# Tuning a Nanobody Against a CobQ/CobB/MinD/ParA Domain

The target is a CobQ/CobB/MinD/ParA nucleotide binding domain-containing protein from Desulfovibrionaceae.

Target sequence: MATVNMVLQGKGGVGKSLVASLLAQYFIEYDYPITCIDTDPVNTTFAGYDALQADIIEIMEGDNINQRCFDKLMDRIEKLPEDNISQMVVDNGAATFVPLGSYMAENVITEYLRDETPHNLRLHSVVTGGQAMHDTLDGLKQLLKAFPDTPIVLWLNPYFGNIVHNGIPFSDFKIYKNNIHRFESVVQLPIKNPSTFGQDLIHVLNQRMTFREVAASDMPTMQRHRIKKYWAEIKAEMDKAGLLEF

Starting nanobody, numbered sequentially: DVQLVESGGGLVQAGGSLRVSCAASGRTDDIVLIGWFRQAPGKEREFVAAINWFVGKTYYADSVKGRFTISRDSAKNTVYLQMNSLKPEDTAVYYCAARGPGKPPRGAEPDYYDYWGQGTQVTVSS

The two are predicted to dock like this:
Amino acid sequence: MATVNMVLQGKGGVGKSLVASLLAQYFIEYDYPITCIDTDPVNTTFAGYDALQADIIEIMEGDNINQRCFDKLMDRIEKLPEDNISQMVVDNGAATFVPLGSYMAENVITEYLRDETPHNLRLHSVVTGGQAMHDTLDGLKQLLKAFPDTPIVLWLNPYFGNIVHNGIPFSDFKIYKNNIHRFESVVQLPIKNPSTFGQDLIHVLNQRMTFREVAASDMPTMQRHRIKKYWAEIKAEMDKAGLLEF
Amino acid sequence: DVQLVESGGGLVQAGGSLRVSCAASGRTDDIVLIGWFRQAPGKEREFVAAINWFVGKTYYADSVKGRFTISRDSAKNTVYLQMNSLKPEDTAVYYCAARGPGKPPRGAEPDYYDYWGQGTQVTVSS
């Protein structure tokens, strides 16, 4: 059994491919075999992380899924080793999210993966605060509808502001409470001061640097220290979420 | 530091049931996995069961799967091991053990656990 982590992120993340890069770096750090796939190569987002060595499998043709290209992705999934530790990270751009969900539902892909392969499918969705909050909630709602039987890991990203509406915290949002059985786990990203730490993080994300590369870089010592501490906090949250097999 | 206190051990006849408890105190926000190991006389300490402190995912050794159930009470910071259909080979000292983040590859290895209780004796008579 291997685990396929599909990252389905709408608009409003801190940086493109954040969750995909966090997952890949987490599995590398604990010596889990990984395969990284970028399905949208135009923006050089996930594939732009040279240290992660992502393969590009373009699955879109215009606004639709190209069936022949999607079959290449499925072939890669089916060839994953049955070692109980191998991980695949598939990063999907915001424009791919809705077409991919519809295509997978129409072609019964989640049933096929469950019934005809030894591998697990795990979905990752992001909710943010600030101006993009409602777009990311709409994305989550669409994900819940499109994939009724697939486990979801929910990522809470407070970089652009707390995830609140009229003083109500996310834990009390109806979309969360009414669907709590759908979530395998919740990963709370750390709340940090955006005027100082946020600048450090944005620089690292824009340069497509892994946290290991930051530690070995010639960046100023205090910047490297803050980034190292942030990564340690994220790893602890990911450990608590039970993402690695026993 | 985390402190672990076991209770509920004792003598039981084969086929019987027993529940052991582990109360955690101190820096319990550092716990990621908590569970049970056991050691029979003249044998090495072996994994029995564990539970993820936050999400409640459970893990069992093959020798106890289907007979033992691990659970938690988050309000009391307590983990329970319900042992059913007990056999004489289940006789051992049962140790509560916990570990923090940062060492995730195998939760069945005792060397990855930072915190240990004193143990409680479980004896299954034939």

All structures here are modeled, so every effect on binding is a prediction, not a measurement.

## CDR3 and the target's C-terminus

Trial 1 makes G107R/A108G in CDR3, where Ala108 rests against the target's terminal Phe246 and Gly107 grazes it. The pair is predicted to disfavor binding. Arg107 packs against Phe246 and hydrogen-bonds to its backbone, but binder residues 108 and Phe47 lose hold of it, apparently a poor exchange.

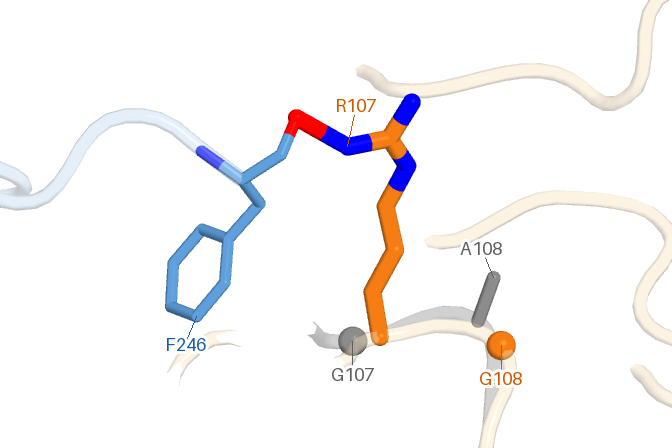
G107R/A108G near target Phe246, with old side chains gray, new ones orange and target residues blue. The close-ups each come from a single predicted structure, whose polar contacts are dashed; the text counts only contacts that most of the models share.

Trial 2 makes G102E/K103H. The binder's Gly102 forms a backbone hydrogen bond to target Asp239, while Lys103 brushes target Tyr30. The mutant is predicted to underperform the baseline, still the starting design. Neither new residue keeps a stable contact, and glutamate may be unwelcome near the acidic Asp239.

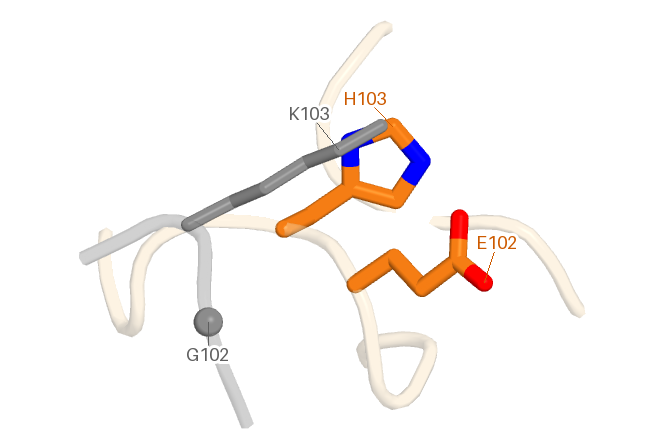
G102E/K103H, with the old binder overlaid on the new pose and no target residue close enough to draw.

Trial 3 makes Y59E/Y113R. Tyr59 in CDR2 lies against target Phe246, which the binder's Tyr113 only skims. The mutations sharply reduce predicted binding. No reliable pose emerges, so the cause is uncertain, though charged side chains make poor partners for a phenyl ring.

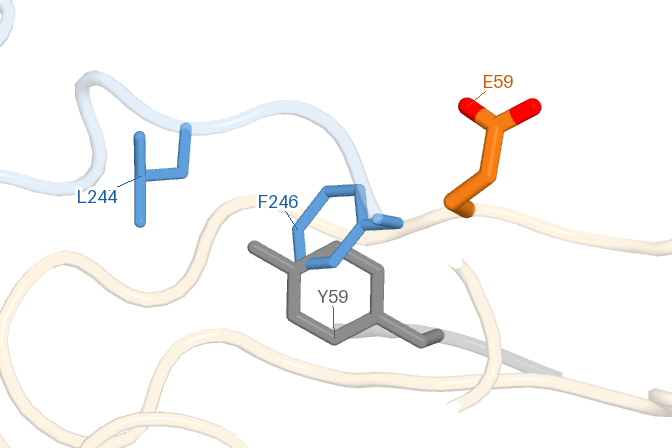
Y59E beside target Leu244 and Phe246.

Trial 4 makes P101R/D111E in CDR3. Pro101 sits on the target helix at Ala236 and Asp239, while Asp111 has no lasting contact. In this model, the binder appears far worse at binding. Its placement becomes uncertain, perhaps because arginine is too long for the site.

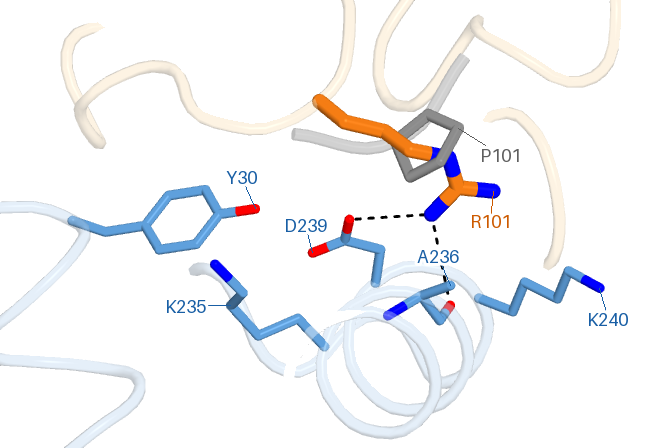
P101R among target Tyr30, Lys235, Ala236, Asp239 and Lys240.

## The target helix around Lys240

Trial 5 makes K103T, shortening the binder side chain that brushes target Tyr30. According to the prediction, the binder holds the target about as well as before, and the baseline stays. Thr103 is equally peripheral, suggesting that lysine contributes little here.

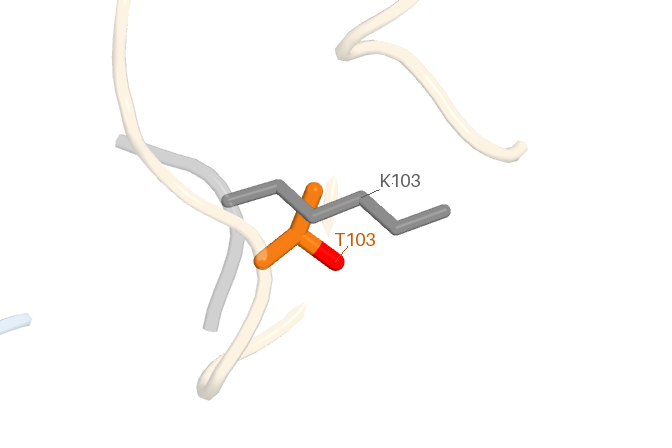
K103T, with no target residue close enough to draw.

Trial 6 makes V55L in CDR2, where valine nestles against target Ser185 and Ala241. This mutation is predicted to strongly disfavor binding. The model finds no dependable pose, which suggests a niche too tight for one more carbon or for different branching.

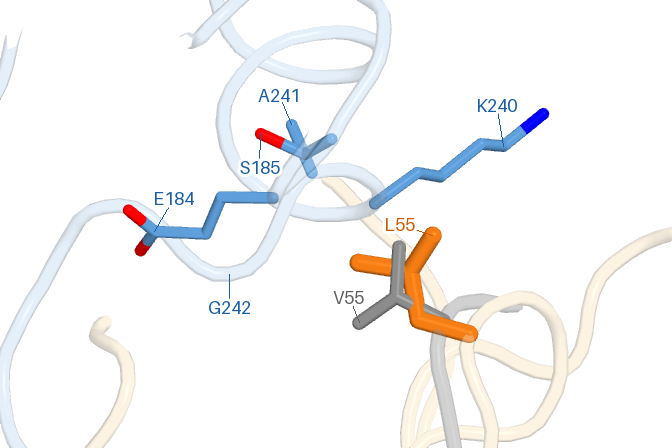
V55L among target Glu184, Ser185, Lys240, Ala241 and Gly242.

Trial 7 makes P101V/K103T, replacing the binder's proline on target Ala236 and Asp239 and its lysine near target Tyr30. The mutant is predicted to outperform the baseline, and both mutations carry forward. Val101 packs against target Ala236 and Lys240, and the binder's Gly107 gains a backbone hydrogen bond with Phe246, although its Val32 and Asn52 release Lys240. Since K103T alone is neutral, valine's compact nonpolar fit probably supplies the gain.

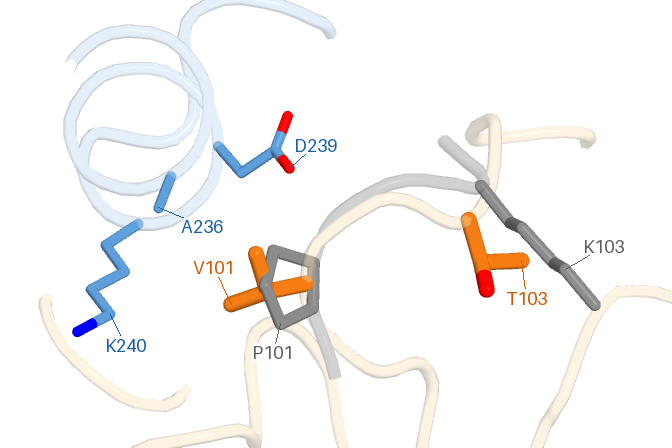
P101V/K103T with target Ala236, Asp239 and Lys240.

Trial 8 makes Y59M/T103I. The binder's Tyr59 now hydrogen-bonds to target Glu245 besides touching Phe246, and Thr103 skims target Tyr30. The pair reduces predicted binding. Met59 still meets Phe246 but has no hydroxyl for Glu245, and the binder's Lys57 loses its salt bridge to that glutamate. Ile103 stays marginal, so these polar losses may explain the decline.

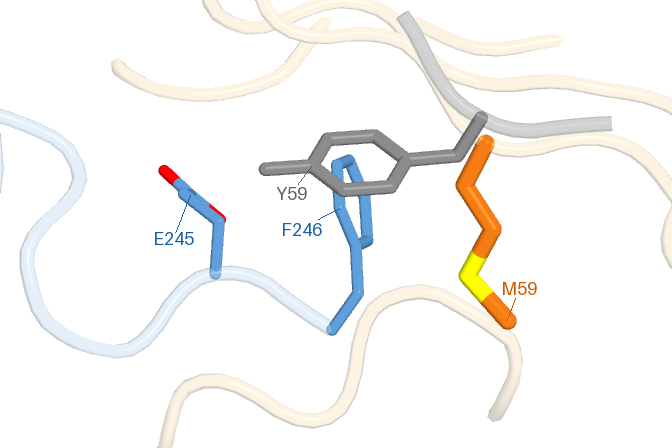
Y59M beside target Glu245 and Phe246.

Trial 9 makes F54T/P105R. Phe54 in CDR2 leans on target Lys240, while Pro105 in CDR3 packs against target Leu244 and forms a backbone hydrogen bond to Tyr32. In this model, binding appears worse. Thr54 hardly reaches Lys240 and Arg105 loses steady contact, so either mutation could be responsible.

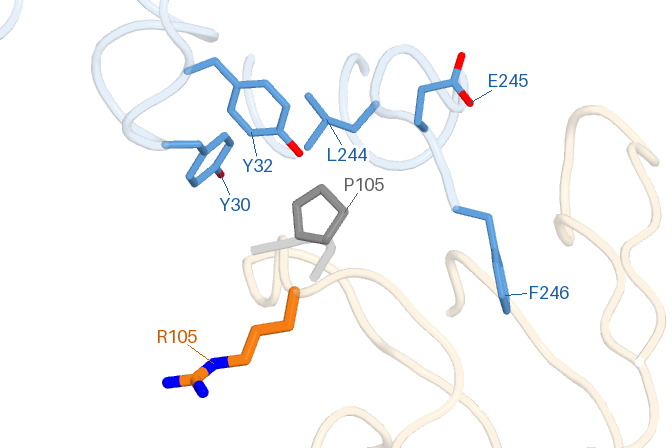
P105R near target Tyr30, Tyr32, Leu244, Glu245 and Phe246.

Trial 10 makes F54W alone, enlarging the binder's ring on target Lys240. According to the prediction, the binder holds the target better, and Trp54 joins the baseline. The partner is unchanged, but the broad, electron-rich indole probably suits lysine's long chain and positive charge better.

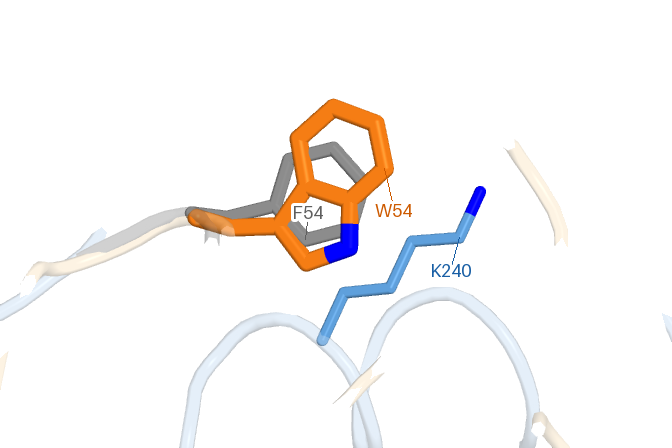
F54W against target Lys240.

## The target's Tyr30 patch and the CDR2 contacts

Trial 11 makes P104L in CDR3, where proline lies against target Tyr30. The mutation is predicted to disfavor binding. Leucine keeps that contact, but the binder's Arg106 loses its hydrogen bond to the Tyr30 backbone. Proline's rigid ring may help position the loop.

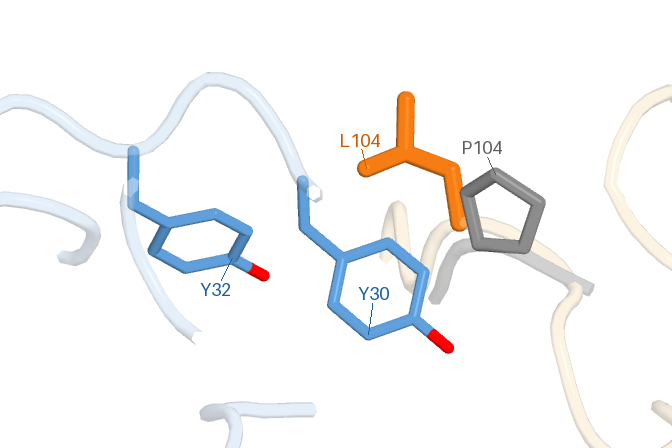
P104L beside target Tyr30 and Tyr32.

Trial 12 makes W54F/T103R, altering the binder's ring on target Lys240 and its slight contact with target Tyr30. The mutant is predicted to underperform the baseline. Phe54 still meets Lys240, but the binder's Pro104 and Pro105 lose contacts with target Tyr30 and Tyr32, respectively. The result fits a preference for tryptophan, though Arg103 may also unsettle CDR3.

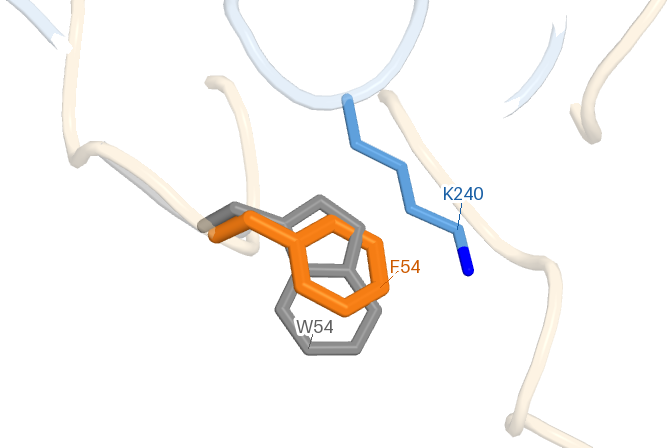
W54F against target Lys240.

Trial 13 makes W54Y/Y59T, changing the CDR2 rings that rest on target Lys240 and Phe246. Together they greatly reduce predicted binding. Tyr54 stays on Lys240, whereas Thr59 scarcely reaches Phe246. Shrinking both side chains probably sacrifices too much packing.

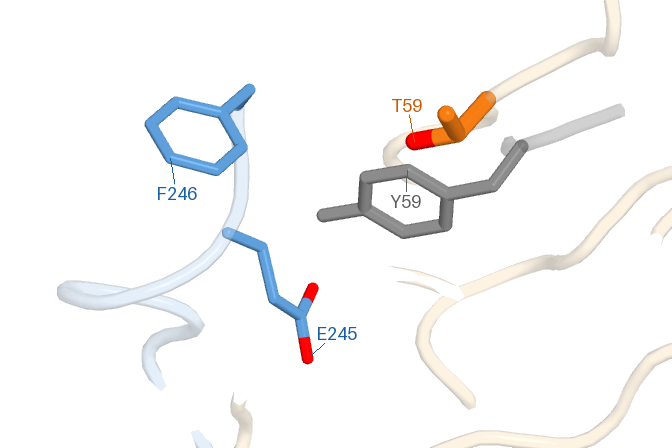
Y59T near target Glu245 and Phe246.

Trial 14 makes Y59S/G107Q, at binder positions that respectively pack against and graze target Phe246. In this model, the binder appears worse at binding. Both new residues touch the target's tail only lightly, and the binder's Leu33 and Phe47 leave Phe246. New contacts with target Glu245 apparently cannot compensate.

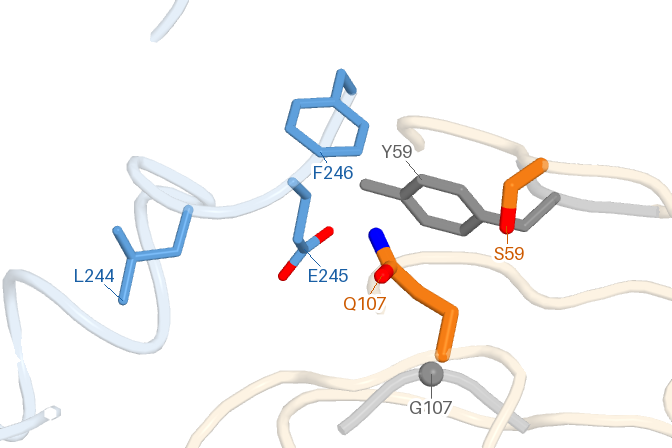
Y59S/G107Q near target Leu244, Glu245 and Phe246.

## The base and tip of CDR3

Trial 15 makes Y112P/D114N at two CDR3 positions without stable target contacts. According to the prediction, the binder holds the target better, and both mutations enter the baseline. Neither new residue engages the target, but the binder's Asn52 and Tyr59 gain hydrogen bonds to target Glu245 as its Leu33 and Phe47 leave Phe246. The effect seems indirect, perhaps through loop shape or reduced negative charge.

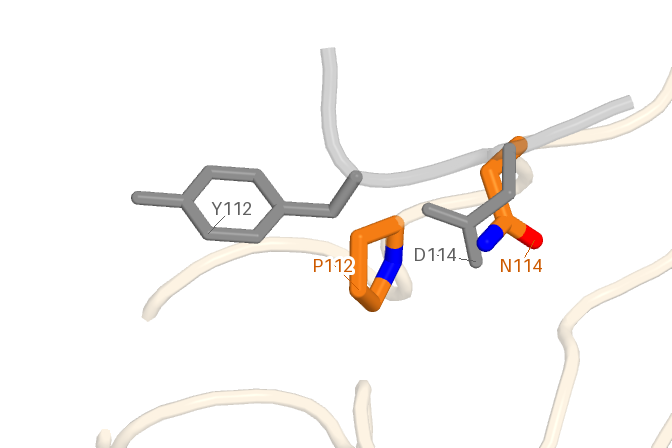
Y112P/D114N, with no target residue close enough to draw.

Trial 16 makes V32L/R106K. Val32 in CDR1 contacts target Asp239 and Lys240. The binder's Arg106 lies on target Tyr30, hydrogen-bonds to the Glu29 backbone and forms a salt bridge with Asp31. The pair is predicted to disfavor binding. Leu32 retains only Asp239 and Lys106 only Tyr30. Lysine probably cannot reproduce arginine's spread of hydrogen bonds, though leucine may share the blame.

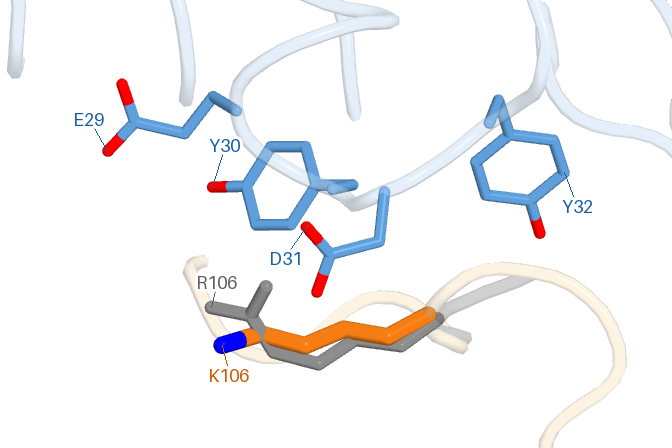
R106K beside target Glu29, Tyr30, Asp31 and Tyr32.

Trial 17 makes P104I/A108V. The binder's Pro104 now fits among target Tyr30, Asp239 and Leu244, while Ala108 brushes target Ile85. The mutant is predicted to fall far short of the baseline. Ile104 keeps only Tyr30, Val108 makes no steady contact, and the binder's Arg106 loses its bond to target Glu29. As with P104L, removing proline may distort the loop.

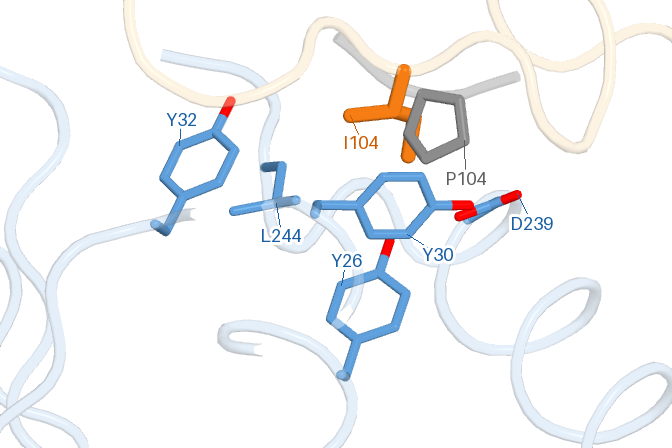
P104I among target Tyr26, Tyr30, Tyr32, Asp239 and Leu244.

## What the target wants from a binder

The best design carries F54W/P101V/K103T/Y112P/D114N. It is predicted to bind far better than the starting nanobody, through a confidently modeled interface.

Final sequence: DVQLVESGGGLVQAGGSLRVSCAASGRTDDIVLIGWFRQAPGKEREFVAAINWWVGKTYYADSVKGRFTISRDSAKNTVYLQMNSLKPEDTAVYYCAARGVGTPPRGAEPDPYNYWGQGTQVTVSS

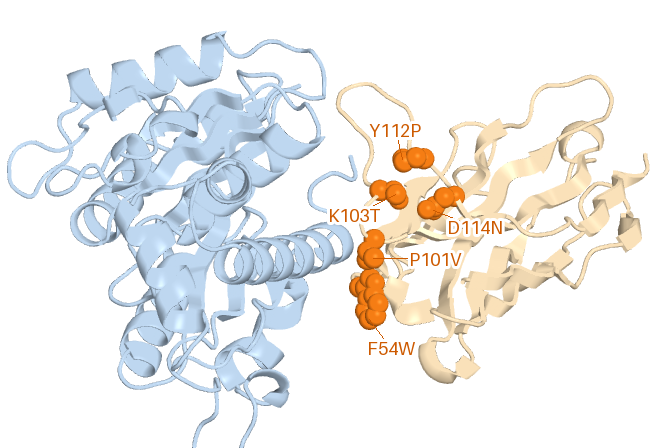
The final complex, with the target pale blue, the binder pale orange and side chains that differ from the start as orange spheres.

Along the target helix from Ala236 to Ala241, the predictions favor closely fitted, largely nonpolar side chains: the binder's Trp54 over Lys240, compact valines at 32, 55 and 101, and Gly102 offering its backbone to Asp239. At the target's tail, they favor the binder's Tyr59, whose ring meets Phe246 while its hydroxyl joins binder residues Asn52 and Arg99 around Glu245. At target residues 29 to 32, they favor the binder's Pro104 and Pro105, followed by Arg106 and the backbone of Gly107. The binder's Pro112 and Asn114, tested only together, appear to help from outside the interface.

The predictions argue against leucine at binder position 55 and against replacing Pro104. With less certainty, because the mutations come in pairs, they also discourage losing the ring at 59, adding charge at 101 or 102, and exchanging Arg106 for lysine.